Minibinder design against a protein-tyrosine-phosphatase from the Terrabacteria group

Target sequence (possibly one domain of the protein): MCTNEFIDIHTHILPGVDDGAGNMVQTVQMLLHAKQQGIKTIIATPHYACGAENKPVTVLLELQEQVQMEASRLNMEVQILLGNELYYSDGILKALETGEALTLAASRYILVEFSLGESYQTIYRGLGQLILAGYVPILAHAERYHCLRKKEERIKDIINLGACIQMNSASLLGGFFNREAVYNKKLVKKGLVHFIASDCHNTRHRPPKMKDIYKNLEKSINSALLKRIIMENPIKILEDKYI

Starting binder: MKKKKKKSDKSYKTYLKAFFRLYKRYEKFAKKVNGKKDDNGDSSKSFSEEIEMKILERQLRALLRFLLRHLLRRR

All structures and binding effects described here were computed, and none was measured.

Round 1. With A18Q+R69K, the binder was far less likely to bind, by the model. A18, in its first helix, had only grazed target L61, and R69, in its second, had grazed target E97 and T98. The variant could not be placed reliably, a result those faint contacts did not explain.

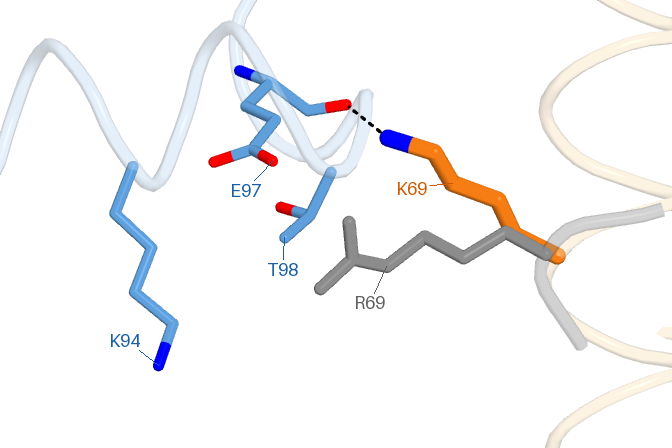
R69K near target K94, E97 and T98, with the old side chain gray, the new one orange and target residues blue. In every panel, a dashed line is a polar contact in that particular model; the text counts only contacts that most of the models share.

Round 2. I55M+R69L sent computed binding sharply down. Binder I55, in the second helix, had packed against target L81 and L238. Flexible methionine may have fitted between these leucines less snugly than branched isoleucine, though no dependable pose emerged and R69L could also have contributed.

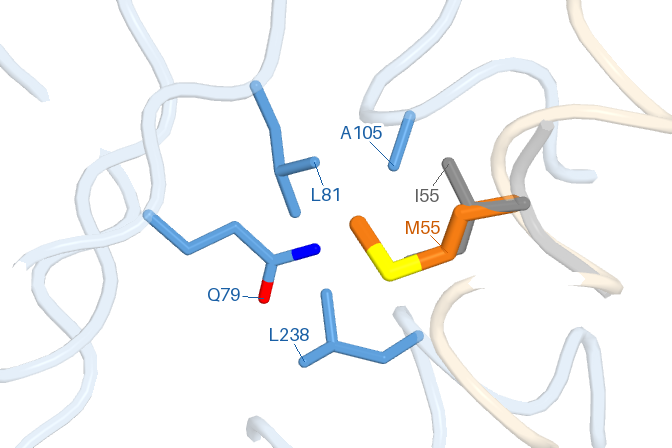
I55M, overlaid on the earlier pose, with target Q79, L81, A105 and L238.

Round 3. Predicted affinity increased with R25K+F47R, and this variant became the current lead. Binder F47 had rested on target I235 and E239, whereas arginine formed a salt bridge with E239, plausibly a better match for an acidic neighbor. The gain came although K25 gave up R25's packing on target E65 and binder F66 loosened from target T98.

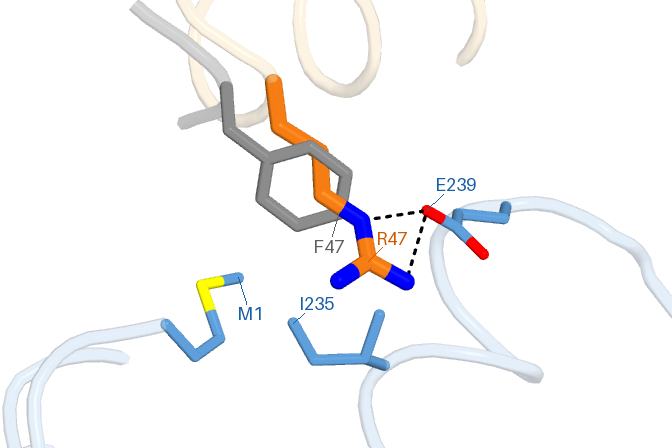
F47R with target M1, I235 and E239.

Round 4. I55M+R58F+Q59H was predicted to be very damaging. Binder R58 had hydrogen-bonded to the backbone of target A105, A106 and L238 while packing on A106 and D240. Phenylalanine cannot donate such bonds, a possible reason why no credible complex formed. However, the variant also disturbed I55's hydrophobic fit and replaced Q59, which lightly touched target L61, Q64 and A106.

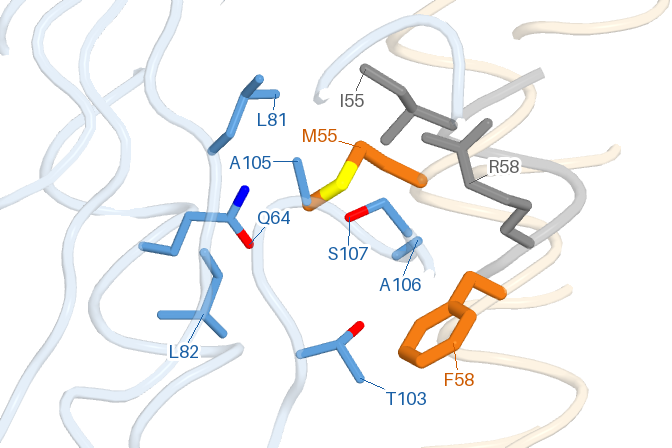
R58F and I55M with target Q64, L81, L82, T103, A105, A106 and S107.

Round 5. R58W+R69V was expected to hurt badly. Tryptophan's rigid ring probably could not reproduce R58's backbone bonds. Valine also removed the hydrogen bond that binder R69 made to the backbone of target E97 in the current lead. The model settled on no trustworthy arrangement.

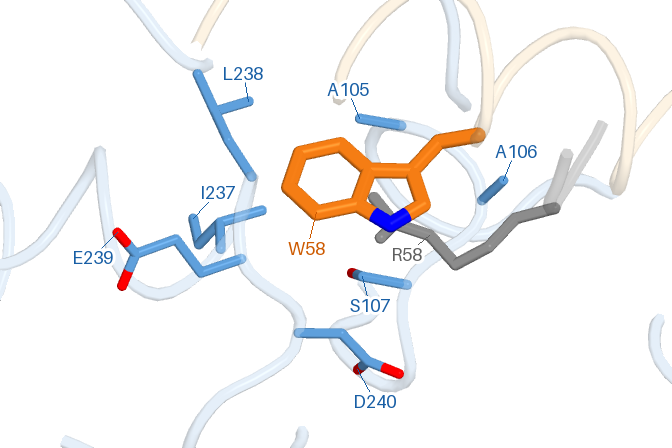
R58W with target A105, A106, S107, I237, L238, E239 and D240.

Round 6. Computed binding fell steeply for R47S+R58Y. Serine was too short and uncharged to replace the salt bridge to target E239, and tyrosine's hydroxyl was presumably a poor substitute for arginine's guanidinium group. With the pose uncertain, the two losses could not be separated.

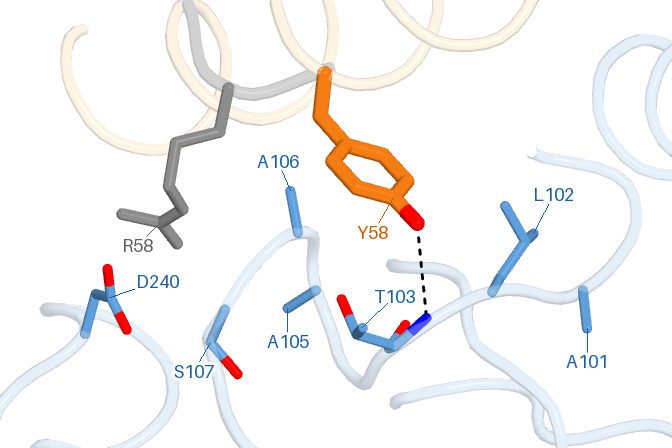
R58Y with target A101, L102, T103, A105, A106, S107 and D240.

Round 7. The E52H+R58H variant was much less likely to bind, by the model, and lacked a reliable pose. Binder E52 had only brushed target Q79, so suspicion fell mainly on position 58. Histidine can donate hydrogen bonds, but it is shorter than arginine and usually neutral.

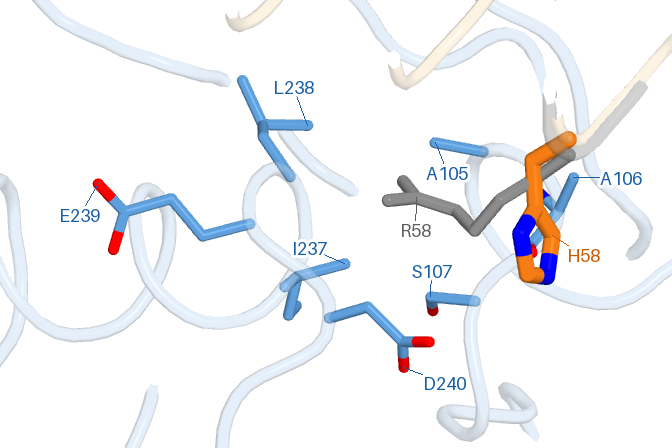
R58H, overlaid on the earlier pose, with target A105, A106, S107, I237, L238, E239 and D240.

Round 8. T14L+I55K caused a large decrease in predicted affinity. Binder T14 had packed on target T58, where leucine added bulk. Lysine brought a charge to the spot where I55 lay against target L81, A105 and L238. Burying that charge would probably be costly, though no convincing complex was available to confirm it.

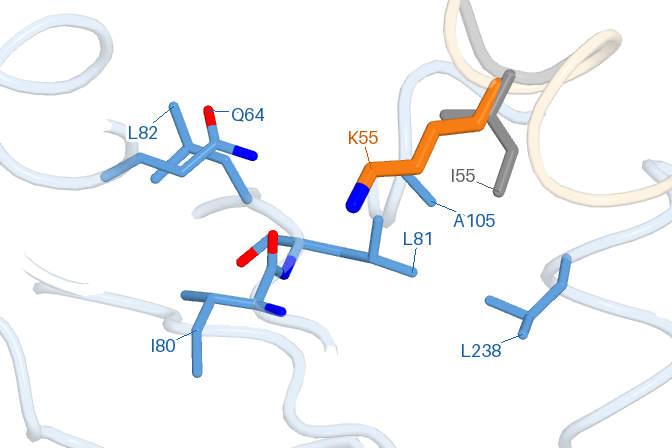
I55K, overlaid on the earlier pose, with target Q64, I80, L81, L82, A105 and L238.

Round 9. R21K+R47K was predicted to be tolerated, with no clear gain, so the current lead stayed. Binder K21 kept the salt bridge to target E65 and added one to E62, while K47 still paired with target E239. At these positions, positive charge seemed to matter more than which side chain carried it.

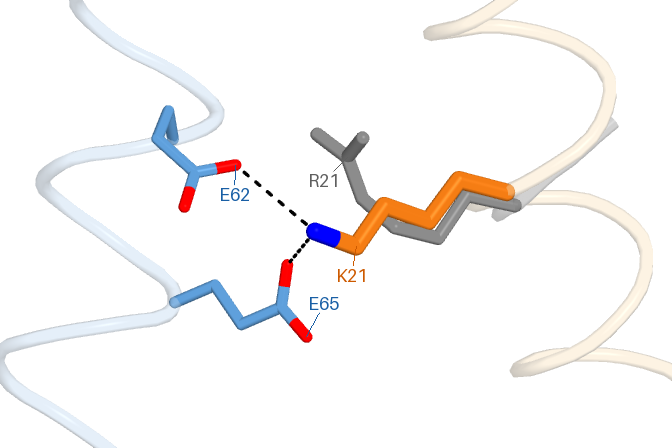
R21K with target E62 and E65.

Round 10. Computed binding went up with T14A+E52T, which became the current lead. Alanine still packed on target T58, suggesting that a small side chain sufficed there. Binder T52 hydrogen-bonded to Q79, on a target strand that the glutamate had scarcely reached. That bond may explain the gain, although neither substitution was tested alone.

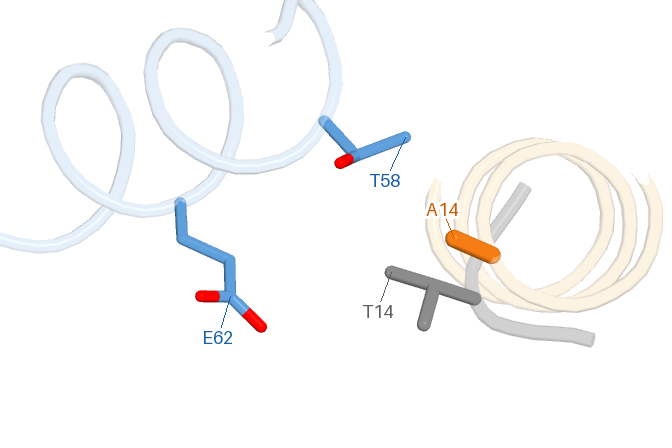
T14A with target T58 and E62.

Round 11. R47E+R58L+Q59S was predicted to be severely damaging, and the binder found no dependable position. Glutamate put a negative charge where R47 had paired with target E239, inviting repulsion, while leucine could not make R58's hydrogen bonds. Either could have outweighed any change to Q59's marginal contacts.

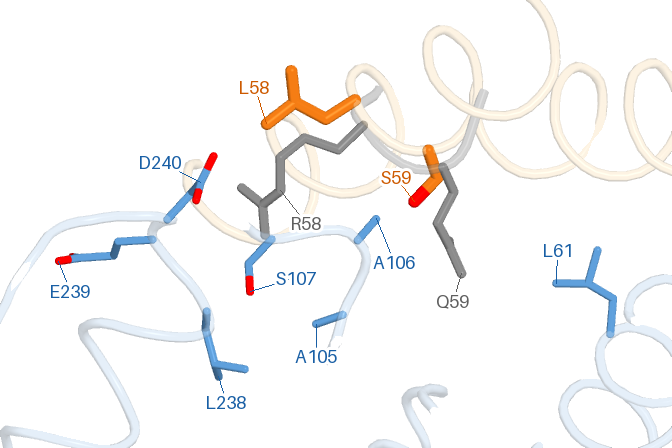
R58L and Q59S, overlaid on the earlier pose, with target L61, A105, A106, S107, L238, E239 and D240.

Round 12. Predicted affinity decreased with Y15N+R69T. Binder Y15 had covered target V57 and T58, but the smaller asparagine reached only T58. Binder T69 packed on target T98 in place of arginine's bond to the E97 backbone. Reduced coverage by the first helix was a plausible cause, though both substitutions gave something up.

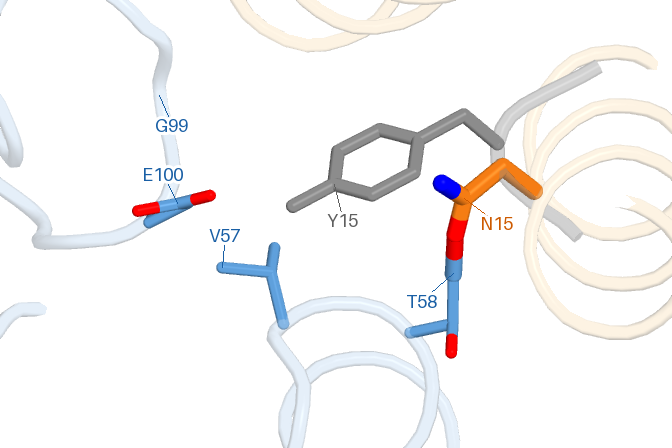
Y15N with target V57, T58, G99 and E100.

Round 13. F66A+R69Y+H70R was expected to help and was carried forward as the current lead. Binder H70 had made no lasting contact, but arginine hydrogen-bonded to the backbone of target T98 and formed a salt bridge with target E100. Binder Y69 traded the E97 bond for packing on T98, and position 66 remained a glancing contact. R70's reach and charge offered the likeliest explanation, though its effect was not isolated.

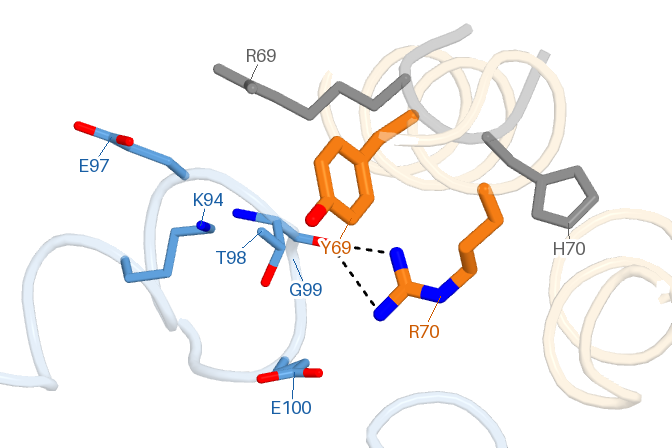
R69Y and H70R with target K94, E97, T98, G99 and E100.

Round 14. R58M+R70K drove computed binding far down. Binder M58 still packed on target A106 and D240 but lost the backbone hydrogen bonds. K70 lost the bond to target T98 and hardly reached E100. A new bond from binder K54 to the backbone of target E239 did not compensate. This suggested that arginine's polar tip mattered at one or both positions.

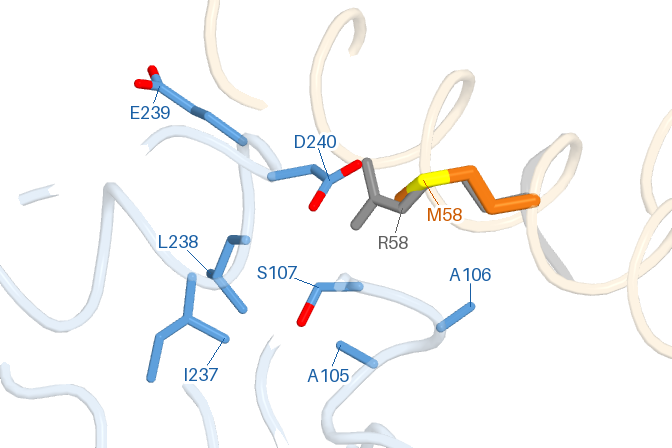
R58M with target A105, A106, S107, I237, L238, E239 and D240.

Round 15. L16E+K25Q left predicted affinity about unchanged, and the current lead was kept. Neither leucine nor glutamate at binder position 16 engaged the target steadily. Binder Q25 gained packing on target E65, but apparently this added little beside the salt bridge already made by binder R21.

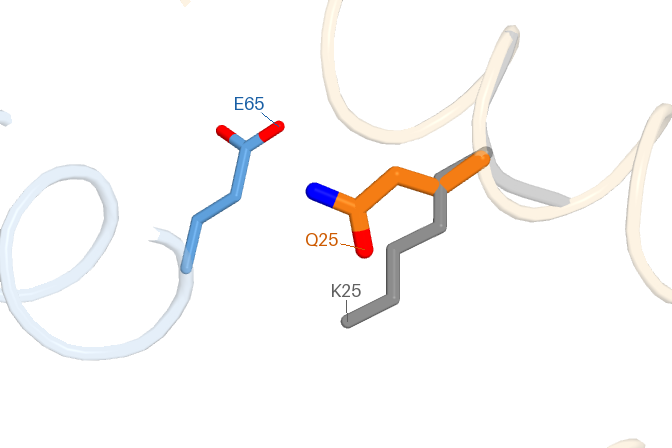
K25Q with target E65.

Round 16. Q59L+L72R was predicted to be neutral and was not adopted. Binder L59 packed on target A106, replacing glutamine's slight contacts with L61, Q64 and A106. Binder position 72 had no persistent partner before or after. Closer nonpolar contact at position 59 thus brought no evident benefit.

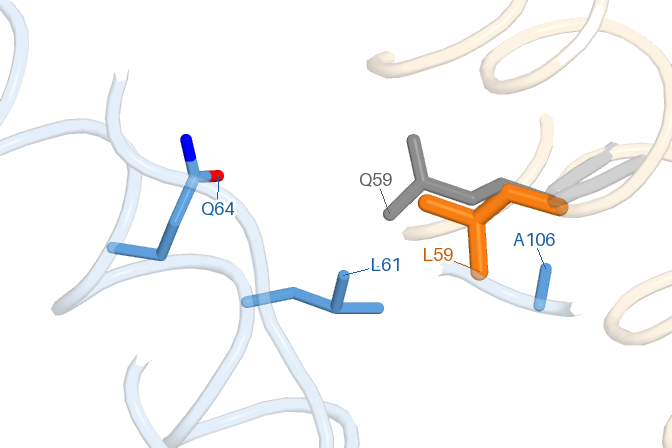
Q59L with target L61, Q64 and A106.

Round 17. A14I+A18E+A66D made the design less likely to bind, by the model. Binder I14 still packed on target T58, and D66 barely met target T98 and G99. Binder E18 gained packing on T58 and E62, but its charge lay close to that target glutamate, probably causing repulsion. Binder Y15 also lost a hydrogen bond to the backbone of target G99, while K25 gained a salt bridge with target E65.

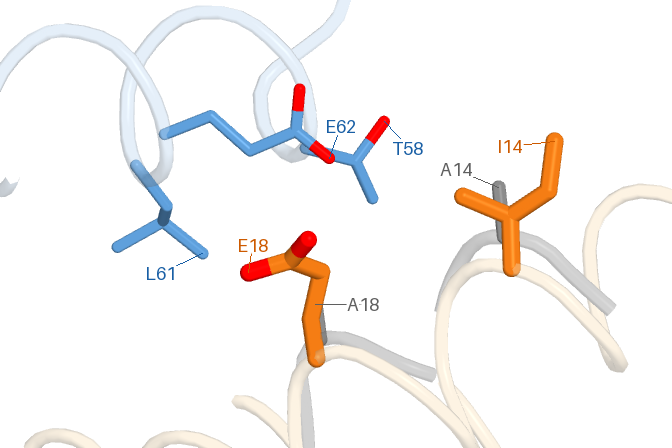
A18E and A14I with target T58, L61 and E62.

Round 18. Q59R+L63K+Y69L was expected to hurt greatly. Binder L63 had packed on target L61, and Y69 on target T98. Lysine and arginine introduced positive charges near the hydrophobic L61, which may have spoiled that patch, and leucine removed the aromatic ring at 69. No reliable pose remained to distinguish these effects.

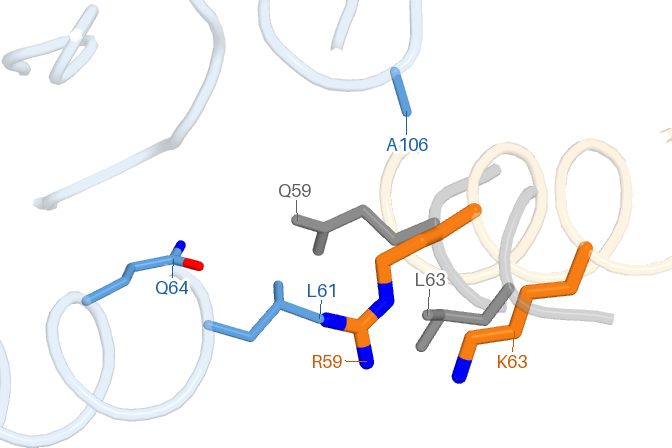
Q59R and L63K with target L61, Q64 and A106.

The best design overall came from round 13 and carried T14A+R25K+F47R+E52T+F66A+R69Y+H70R. Its interface was modelled with confidence, and its predicted binding was far better than the starting binder's.

Final binder: MKKKKKKSDKSYKAYLKAFFRLYKKYEKFAKKVNGKKDDNGDSSKSRSEEITMKILERQLRALLRALLYRLLRRR

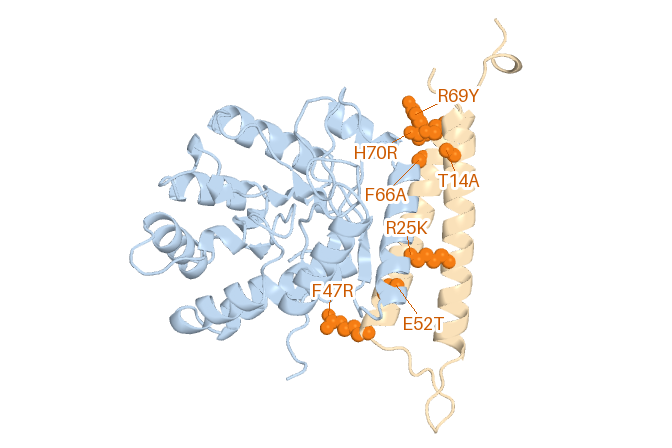
The final complex, with the target pale blue, the binder pale orange and side chains that differ from the start as orange spheres.

The predictions favored a binder anchored by its second helix. Arginine at 58 bonded to the target backbone at A105, A106 and L238, and every variant replacing it fared far worse, although each carried other substitutions. Around it, the favored designs kept branched hydrophobic residues: I51 on target L238 and E239, I55 on target L81 and L238, and L63 on target L61.

Elsewhere, the predictions favored positive charges facing the target's glutamates: arginine or lysine at binder 21 for E65 and at 47 for E239, and arginine at 70 for E100 and the T98 backbone. The best design also had a small residue at 14 and tyrosine at 15 against target T58, threonine at 52 bonding to target Q79, and tyrosine at 69 on target T98.

The substitutions to avoid, judging from combined changes, were any replacement of binder R58, methionine or lysine at 55, lysine at 63, a shorter side chain at 15, and acidic residues at 18 or 47, which faced the target's own negative charges.